How does a small protein grip a surface made largely of β-strands? Backbone polar groups need hydrogen-bond partners, nonpolar side chains favor cover, and charges are costly to bury. Here a 69-residue minibinder faces that problem on a DNA-binding protein from Acidimicrobiales, possibly a single domain of it. Every structure and binding effect described is computed rather than measured.

Target: MPRIEPPVTPLAEPYWEATRPEEPVAQRCGSCDGFVWYPREACPHCLSADLRWEPLAGTGTIYTFNVMRKPGNPMMGDEVPYVVGLVDLDEGIRMTTNIVGADPSSLRCDQRVAVDWSEELSDGRRLPVFRPADD

Starting binder: GYYEYVENPEELLEYAKEYQDGDARPVEDPENPSGREYVILFDGFAYEVTYDKETGKILRIIRLYNPFQ

Predicted starting complex, target first:
Amino acid sequence: MPRIEPPVTPLAEPYWEATRPEEPVAQRCGSCDGFVWYPREACPHCLSADLRWEPLAGTGTIYTFNVMRKPGNPMMGDEVPYVVGLVDLDEGIRMTTNIVGADPSSLRCDQRVAVDWSEELSDGRRLPVFRPADD
Amino acid sequence: GYYEYVENPEELLEYAKEYQDGDARPVEDPENPSGREYVILFDGFAYEVTYDKETGKILRIIRLYNPFQ
Repeated sequence: MPRIEPPVTPLAEPYWEATRPEEPVAQRCGSCDGFVWYPREACPHCLSADLRWEPLAGTGTIYTFNVMRKPGNPMMGDEVPYVVGLVDLDEGIRMTTNIVGADPSSLRCDQRVAVDWSEELSDGRRLPVFRPADD
Repeated sequence: GYYEYVENPEELLEYAKEYQDGDARPVEDPENPSGREYVILFDGFAYEVTYDKETGKILRIIRLYNPFQ
């Protein structure tokens, strides 16, 4: 069974629209200058409502991960094994994502990763997953 | 339901250990009496676990935002 395609919530709409031209984005606070994740209406650090969607480099490190080997989470259908990870992006935000493009047994915490756009969804969005990267 | 809070945190973590073969990593802040660690459970979600550093009791588990969900 194929993956259930992610819903587009109003707060996350700019994140998803940016996947079409393969641009990773997140909110950045205009008051305290930090990047913010998840999509929200106010900065969690200073409470400012001045949050602007800005591009990310699309690079970071694996903070942690788990290899899913049981029959699937409905969001992944029946596809096992797959890797769920927390990635610390270079801009200082931590995102939940999938890690692809490598044998799961080869993955290490603190390993460098970069955004992978190879999976296109049926509505033209691309799924922003991460793969090991040289750096 | 309330995906942000888990009602039976110890049971969930015990069950998840049977299915996990990945890593959990604690977040250390020596001045905070609470500890935090991040785990990815059998349901494919990442969770932030807050625990009392002195007793090891789990105080809170929050499911983290996943845009793919």

Each variant makes swaps in the running best, initially the starting binder, and is compared with it.

## Variant 1

Problem: What does Y38F+L41N do in the binder's second strand?

Solution: It is predicted to bind better and becomes the running best. Tyr38 lay against target Tyr63 and Leu86, whereas Phe38 meets target Asn66. Leu41 grazed target Met68, while Asn41 packs against target Met68 and Val84 and hydrogen-bonds to target Tyr82. Binder Val39 takes over the patch that its neighbor Ile40 occupied, suggesting that the strand has reseated. Neither swap can be credited alone.

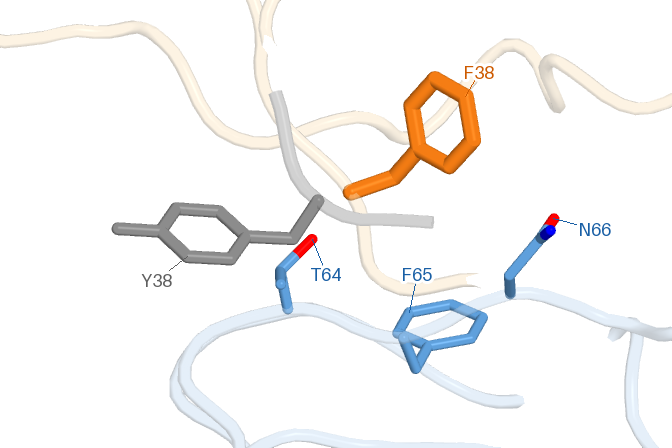
Y38F near target Thr64, Phe65 and Asn66, with the old binder overlaid on the new pose (old side chain gray, new orange, target residues blue). Only one of the repeated predictions is pictured each time, with dashes for its possible hydrogen bonds; the text counts only contacts that most of the models share.

## Variant 2

Problem: How does Q20S, in the first strand, fare?

Solution: Predicted binding is unchanged, so the swap is set aside. Gln20 had no steady partner. Ser20 hydrogen-bonds to target Asn66, touches target Met68 and bonds through its backbone to target Arg69. Binder Tyr15 and Asn41 lose hold of Met68, however, which may offset the gains.

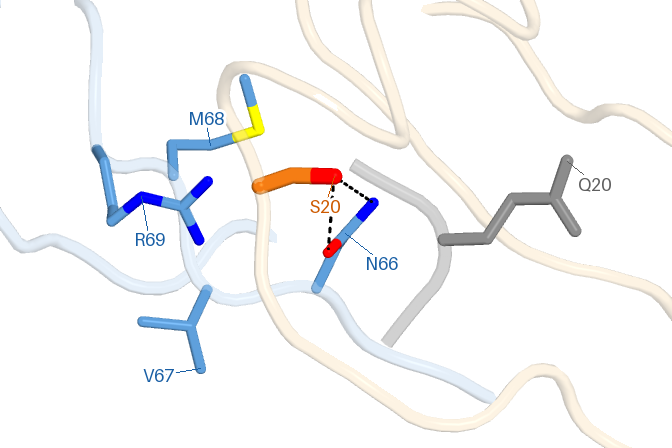
Q20S beside target Asn66, Val67, Met68 and Arg69, with the old binder overlaid on the new pose.

## Variant 3

Problem: What follows from E18W+F42Y, in the first helix and second strand?

Solution: The variant performs about the same in silico and is not kept. Trp18 gives up Glu18's salt bridge to target Lys70, while Tyr42, like Phe42, only brushes target Gly72. A new salt bridge between binder Asp23 and target Arg69 may compensate.

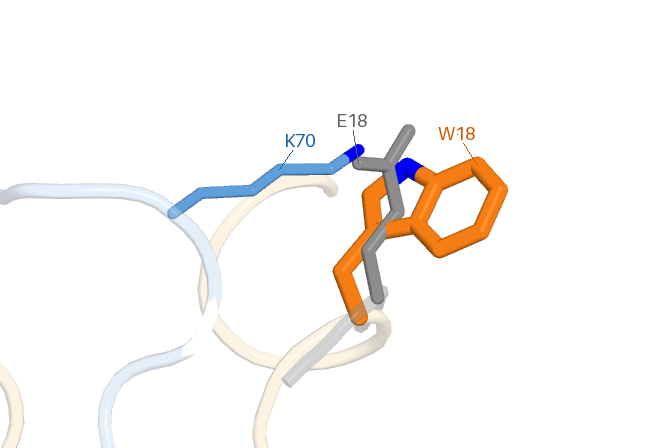
E18W next to target Lys70.

## Variant 4

Problem: What does V39D+G44H do in the second strand and following loop?

Solution: Predicted binding is sharply reduced, and no reliable pose emerges. Val39 nestled among target Thr64, Phe65, Val84, Gly85 and Leu86, and Gly44 made a backbone bond with target Gly72. Burying a carboxylate in that largely nonpolar patch is probably costly, though losing a flexible glycine could also matter.

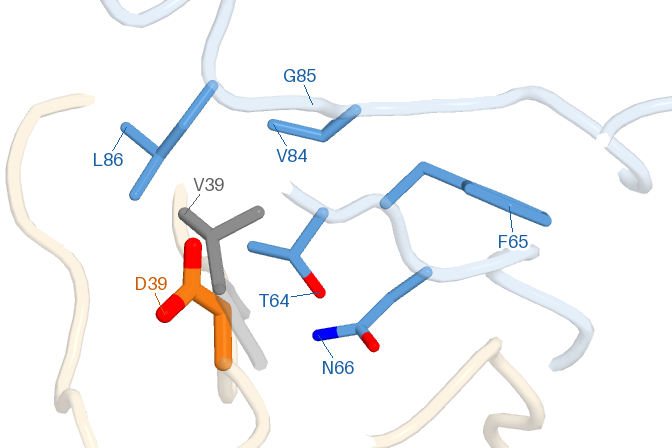
V39D with target Thr64, Phe65, Asn66, Val84, Gly85 and Leu86.

## Variant 5

Problem: What is the effect of the loop swap D43G?

Solution: The modelled interface holds level, and the running best stands. Asp43 and Gly43 make the same backbone hydrogen bond with target Gly72. That bond needs no side chain, which likely explains the tolerance.

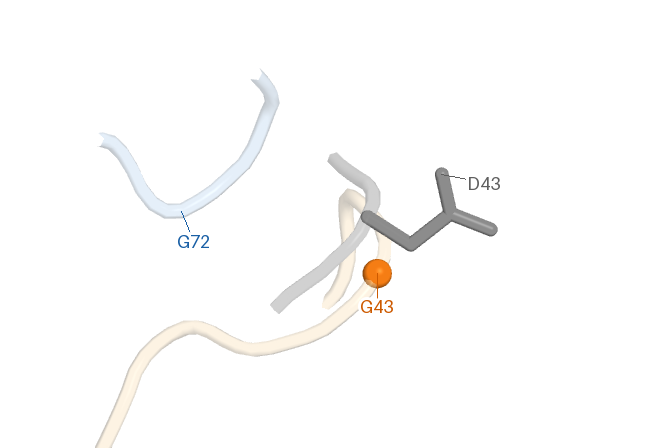
D43G beside target Gly72.

## Variant 6

Problem: How does R25D+V39Y, in a loop and the second strand, compare?

Solution: It is predicted to bind far worse, with no dependable placement on the target. Arg25 lay against target Tyr63 and Cys109 and paired with target Asp110, so aspartate would turn attraction into repulsion. Tyrosine may also overfill Val39's place. Either could be responsible.

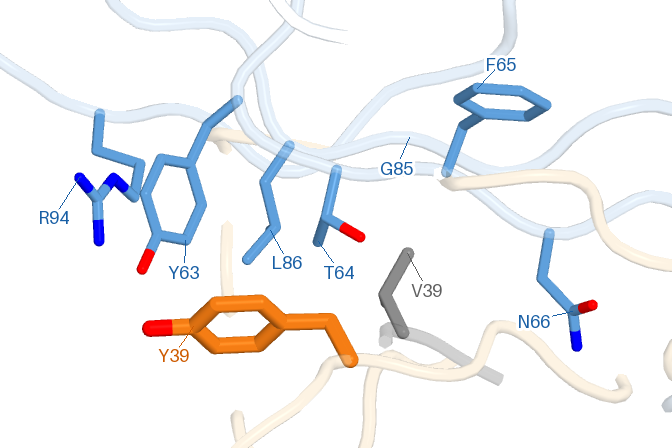
V39Y laid onto the earlier design's pose, near target Tyr63, Phe65, Leu86 and Arg94.

## Variant 7

Problem: What happens with Y15E+V39M, in the first helix and second strand?

Solution: The variant underperforms badly in silico. Binder Tyr15 packed against target Met68 and Lys70 and hydrogen-bonded to the backbone of target Lys70 and Pro71. Glu15 hardly reaches Lys70, despite their opposite charges. Met39 keeps most of valine's packing but loses target Thr64 and the backbone bond to target Asn66. Both losses may contribute.

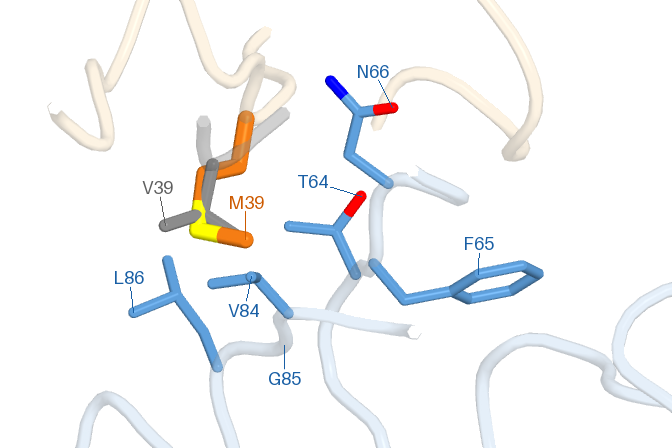
V39M among target Thr64, Phe65, Asn66, Val84, Gly85 and Leu86.

## Variant 8

Problem: What does L64K do in the binder's C-terminal loop?

Solution: The modelled interface deteriorates. Leu64 rested on target Leu86, whereas Lys64 only skims target Tyr38. The pose shifts, and binder Val39 loses its backbone bond to target Asn66. A charged side chain seems a poor substitute in this leucine-to-leucine contact.

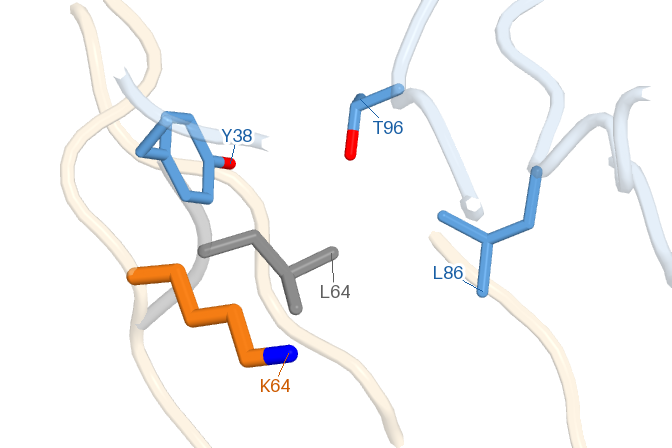
L64K near target Tyr38, Leu86 and Thr96.

## Variant 9

Problem: How does I40F+N66D, in the second strand and C-terminal loop, fare?

Solution: Predicted binding is greatly reduced. Phe40 still meets target Met68, and Asp66 still meets target Thr96, although binder Tyr15 and Asn41 come off Met68. Crowding by the ring or the added charge could be involved, but the contacts do not explain so large a drop.

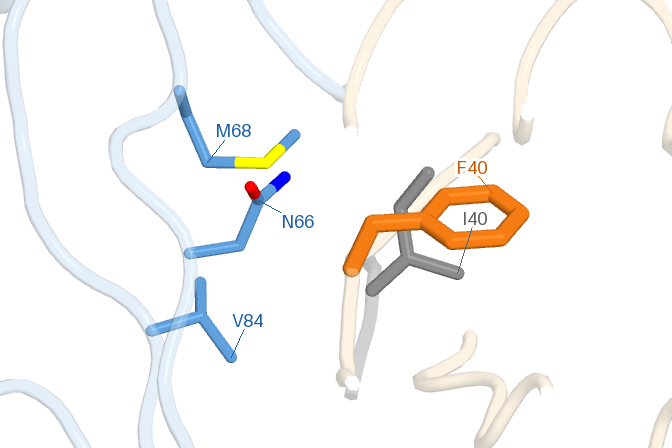
I40F with target Asn66, Met68 and Val84.

## Variant 10

Problem: What comes of Q20S+D23Q, in the first strand and following loop?

Solution: The pair outperforms in silico and becomes the running best. Ser20 again engages target Asn66, Met68 and Arg69. Gln23 keeps Asp23's packing against target Phe65 and adds a backbone hydrogen bond to target Thr64. Binder Tyr19 and Asp21 gain backbone pairing with target Arg69 and Val67, while binder Tyr15 loses its hydrogen bonds.

Q20S alone changed little, so D23Q makes the difference, at least alongside Ser20. A neutral amide may let the loop settle closer to the target strand.

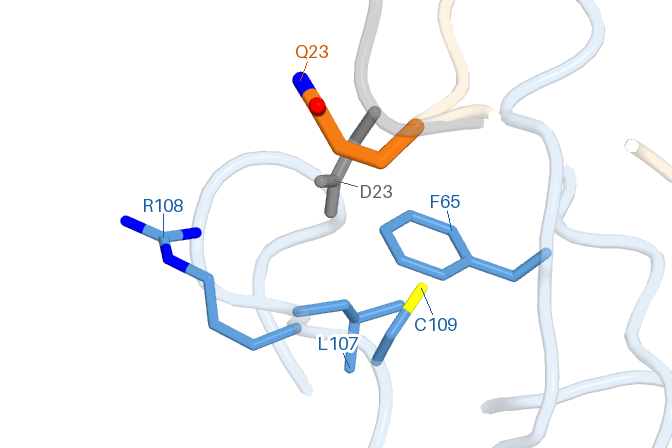
D23Q near target Phe65, Leu107, Arg108 and Cys109.

## Variant 11

Problem: What does Y19D+D21E do where the first helix meets the first strand?

Solution: It is predicted to bind worse. Asp19 still touches target Lys70 but lacks Tyr19's backbone bond with target Arg69. Glu21 keeps the salt bridge to Arg69 but lacks Asp21's backbone bond with target Val67. Charge pairing apparently cannot make up for frayed strand pairing.

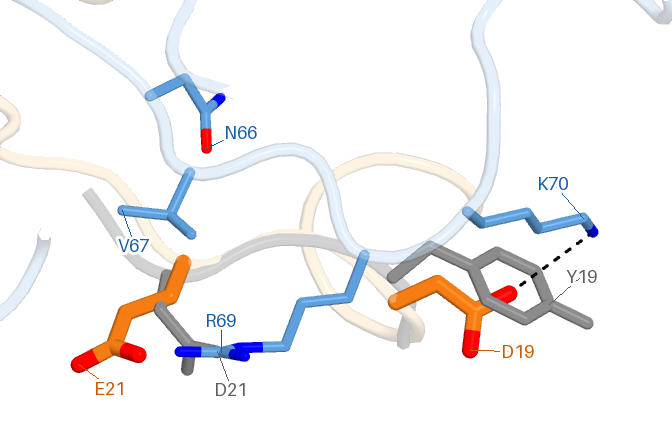
Y19D and D21E beside target Asn66, Val67, Arg69 and Lys70.

## Variant 12

Problem: How does V39H+N66S, in the second strand and C-terminal loop, compare?

Solution: Predicted binding is much reduced, and the pose is too uncertain to read. Val39 filled the patch around target Val84, and binder Asn66 lay on target Thr96. Histidine's polar ring plausibly suits that patch poorly, but serine's share is unknown.

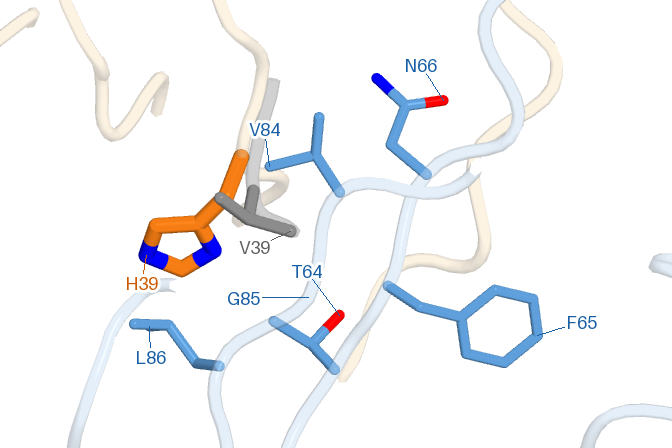
V39H with target Thr64, Phe65, Asn66, Val84, Gly85 and Leu86.

## Variant 13

Problem: What about V39H+A46S, in the second and third strands?

Solution: The modelled interface deteriorates severely. His39 keeps the backbone bond to target Asn66 but trades target Thr64 and Phe65 for target Thr96. Binder Gln23 loses its bond to Thr64, and Ser46, like Ala46, makes only glancing contact. Histidine is common to this variant and the previous one, making it the likelier cause.

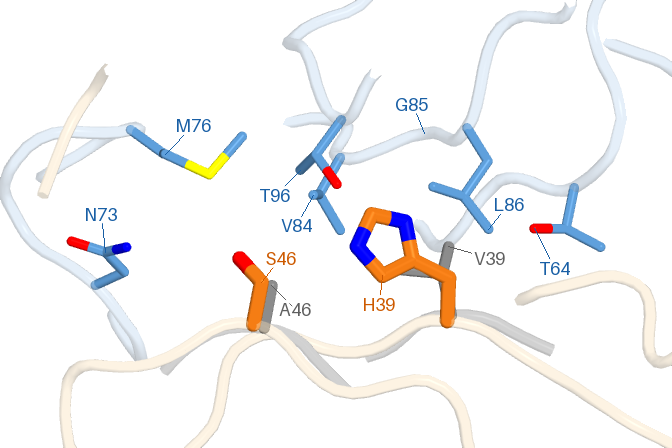
V39H and A46S near target Thr64, Asn73, Met76, Val84, Leu86 and Thr96.

## Variant 14

Problem: What is the effect of R25I+Y65F, in two separate loops?

Solution: The variant underperforms in silico. Ile25 still packs against target Tyr63 and Thr64 but lacks arginine's salt bridge to target Asp110, its bond to the Tyr63 backbone and its reach to target Cys109. Binder Phe65 preserves tyrosine's contacts with target Trp37, Tyr38, Pro39 and Thr96. Losing arginine is therefore the more probable cause, though it is not isolated.

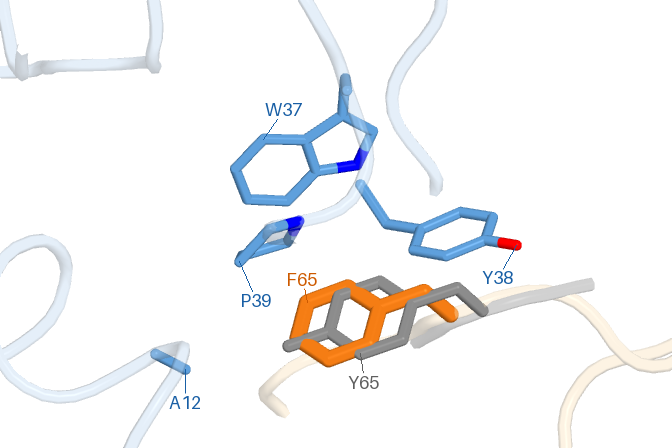
Y65F beside target Ala12, Trp37, Tyr38 and Pro39.

## Variant 15

Problem: What does E37M+V39A do within the second strand?

Solution: This variant is predicted to bind worse. Met37 stays against target Tyr63 but drops Glu37's hydrogen bond to it. Ala39 retains the backbone bond to target Asn66, yet of valine's packing partners it reaches only target Leu86. An underfilled patch and a missing polar contact may both count.

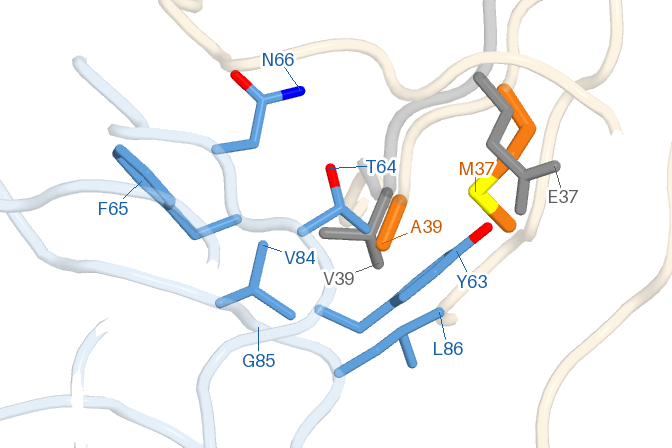
V39A and E37M with target Tyr63, Thr64, Phe65, Val84 and Leu86.

## Variant 16

Problem: How does Y15L, in the first helix, fare?

Solution: Predicted binding is reduced. Binder Tyr15 lay against target Lys70, which Leu15 scarcely touches. Binder Asp21 and Gly22 also lose their backbone bonds to target Asn66. The broad ring may help position the neighboring strand as well as covering lysine's hydrocarbon stem.

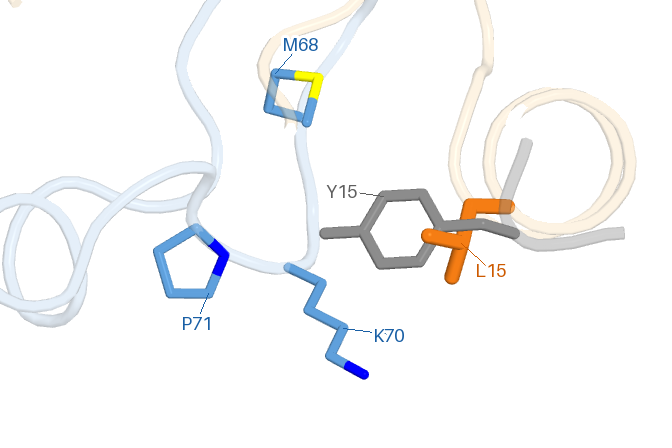
Y15L near target Met68, Lys70 and Pro71.

## Variant 17

Problem: What follows from Y15M+P67V, in the first helix and C-terminal loop?

Solution: It underperforms by a wide margin in silico. Met15 still meets target Lys70, and binder Val67 keeps proline's contacts with target Tyr15, Trp16 and Trp37. Elsewhere, binder Tyr19 and Ser20 lose hydrogen bonds to target Arg69 and Asn66, respectively. Ring shape or proline's rigidity may matter, but the swapped residues' own contacts leave the drop unexplained.

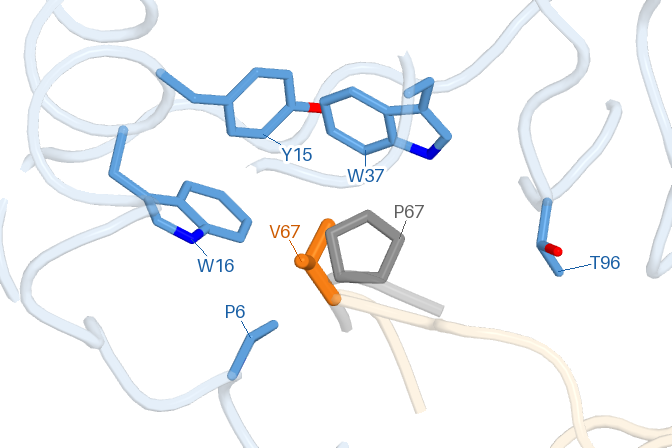
P67V among target Pro6, Tyr15, Trp16, Trp37 and Thr96.

## Variant 18

Problem: What does E48L do in the third strand?

Solution: Predicted binding is improved, and this becomes the running best. Glu48 packed against target Leu86 and formed a salt bridge with target Arg94, whereas Leu48 only grazes Leu86. The contacts do not account for the gain. Possibly leucine suits the strand better, or spares the cost of stripping water from a charge beside a nonpolar patch.

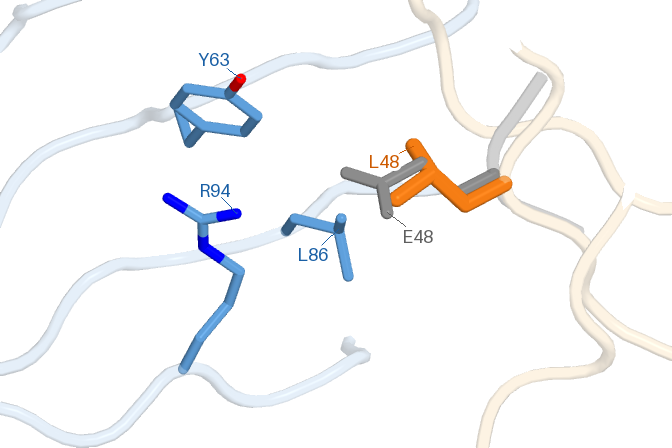
E48L near target Tyr63, Leu86 and Arg94.

## The resulting design

The overall best carries Q20S+D23Q+Y38F+L41N+E48L. It is predicted to bind far better than the starting binder, with a confidently modelled interface.

Final binder: GYYEYVENPEELLEYAKEYSDGQARPVEDPENPSGREFVINFDGFAYLVTYDKETGKILRIIRLYNPFQ

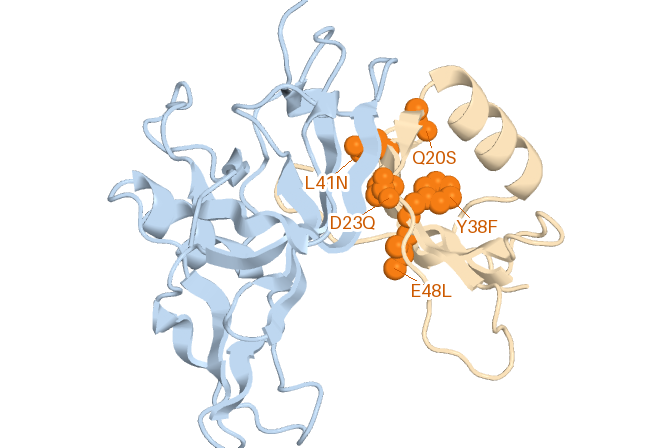
The whole final complex, with the target pale blue, the binder pale orange and side chains that differ from the start as orange spheres.

## What this target wants

The predictions favor backbone pairing between binder residues 18 to 23 and the target stretch from Thr64 to Arg69. Serine at 20 with neutral glutamine at 23 supports this arrangement, while binder Tyr15 and Tyr19 cover target Lys70 and binder Asp21 pairs with target Arg69.

At binder position 39, they favor compact, nonpolar valine against target Phe65, Val84 and Leu86. Charged, polar, larger and smaller replacements all fared worse, although each came with another swap. Nearby, the favored design has Phe38, Ile40 and Asn41, with Arg25 facing target Asp110 and Glu37 bonding to target Tyr63.

The binder's tail supplies nonpolar cover: Leu64 on target Leu86, Tyr65 and Pro67 around target Trp37, and Phe68 against target Pro6, Trp16 and Pro128.

The predictions argue against charge at binder positions 39 and 64, against removing the ring at 15 or the arginine at 25, and against fraying the backbone pairing. They do not favor every salt bridge, since leucine at 48 outperforms a glutamate that makes one.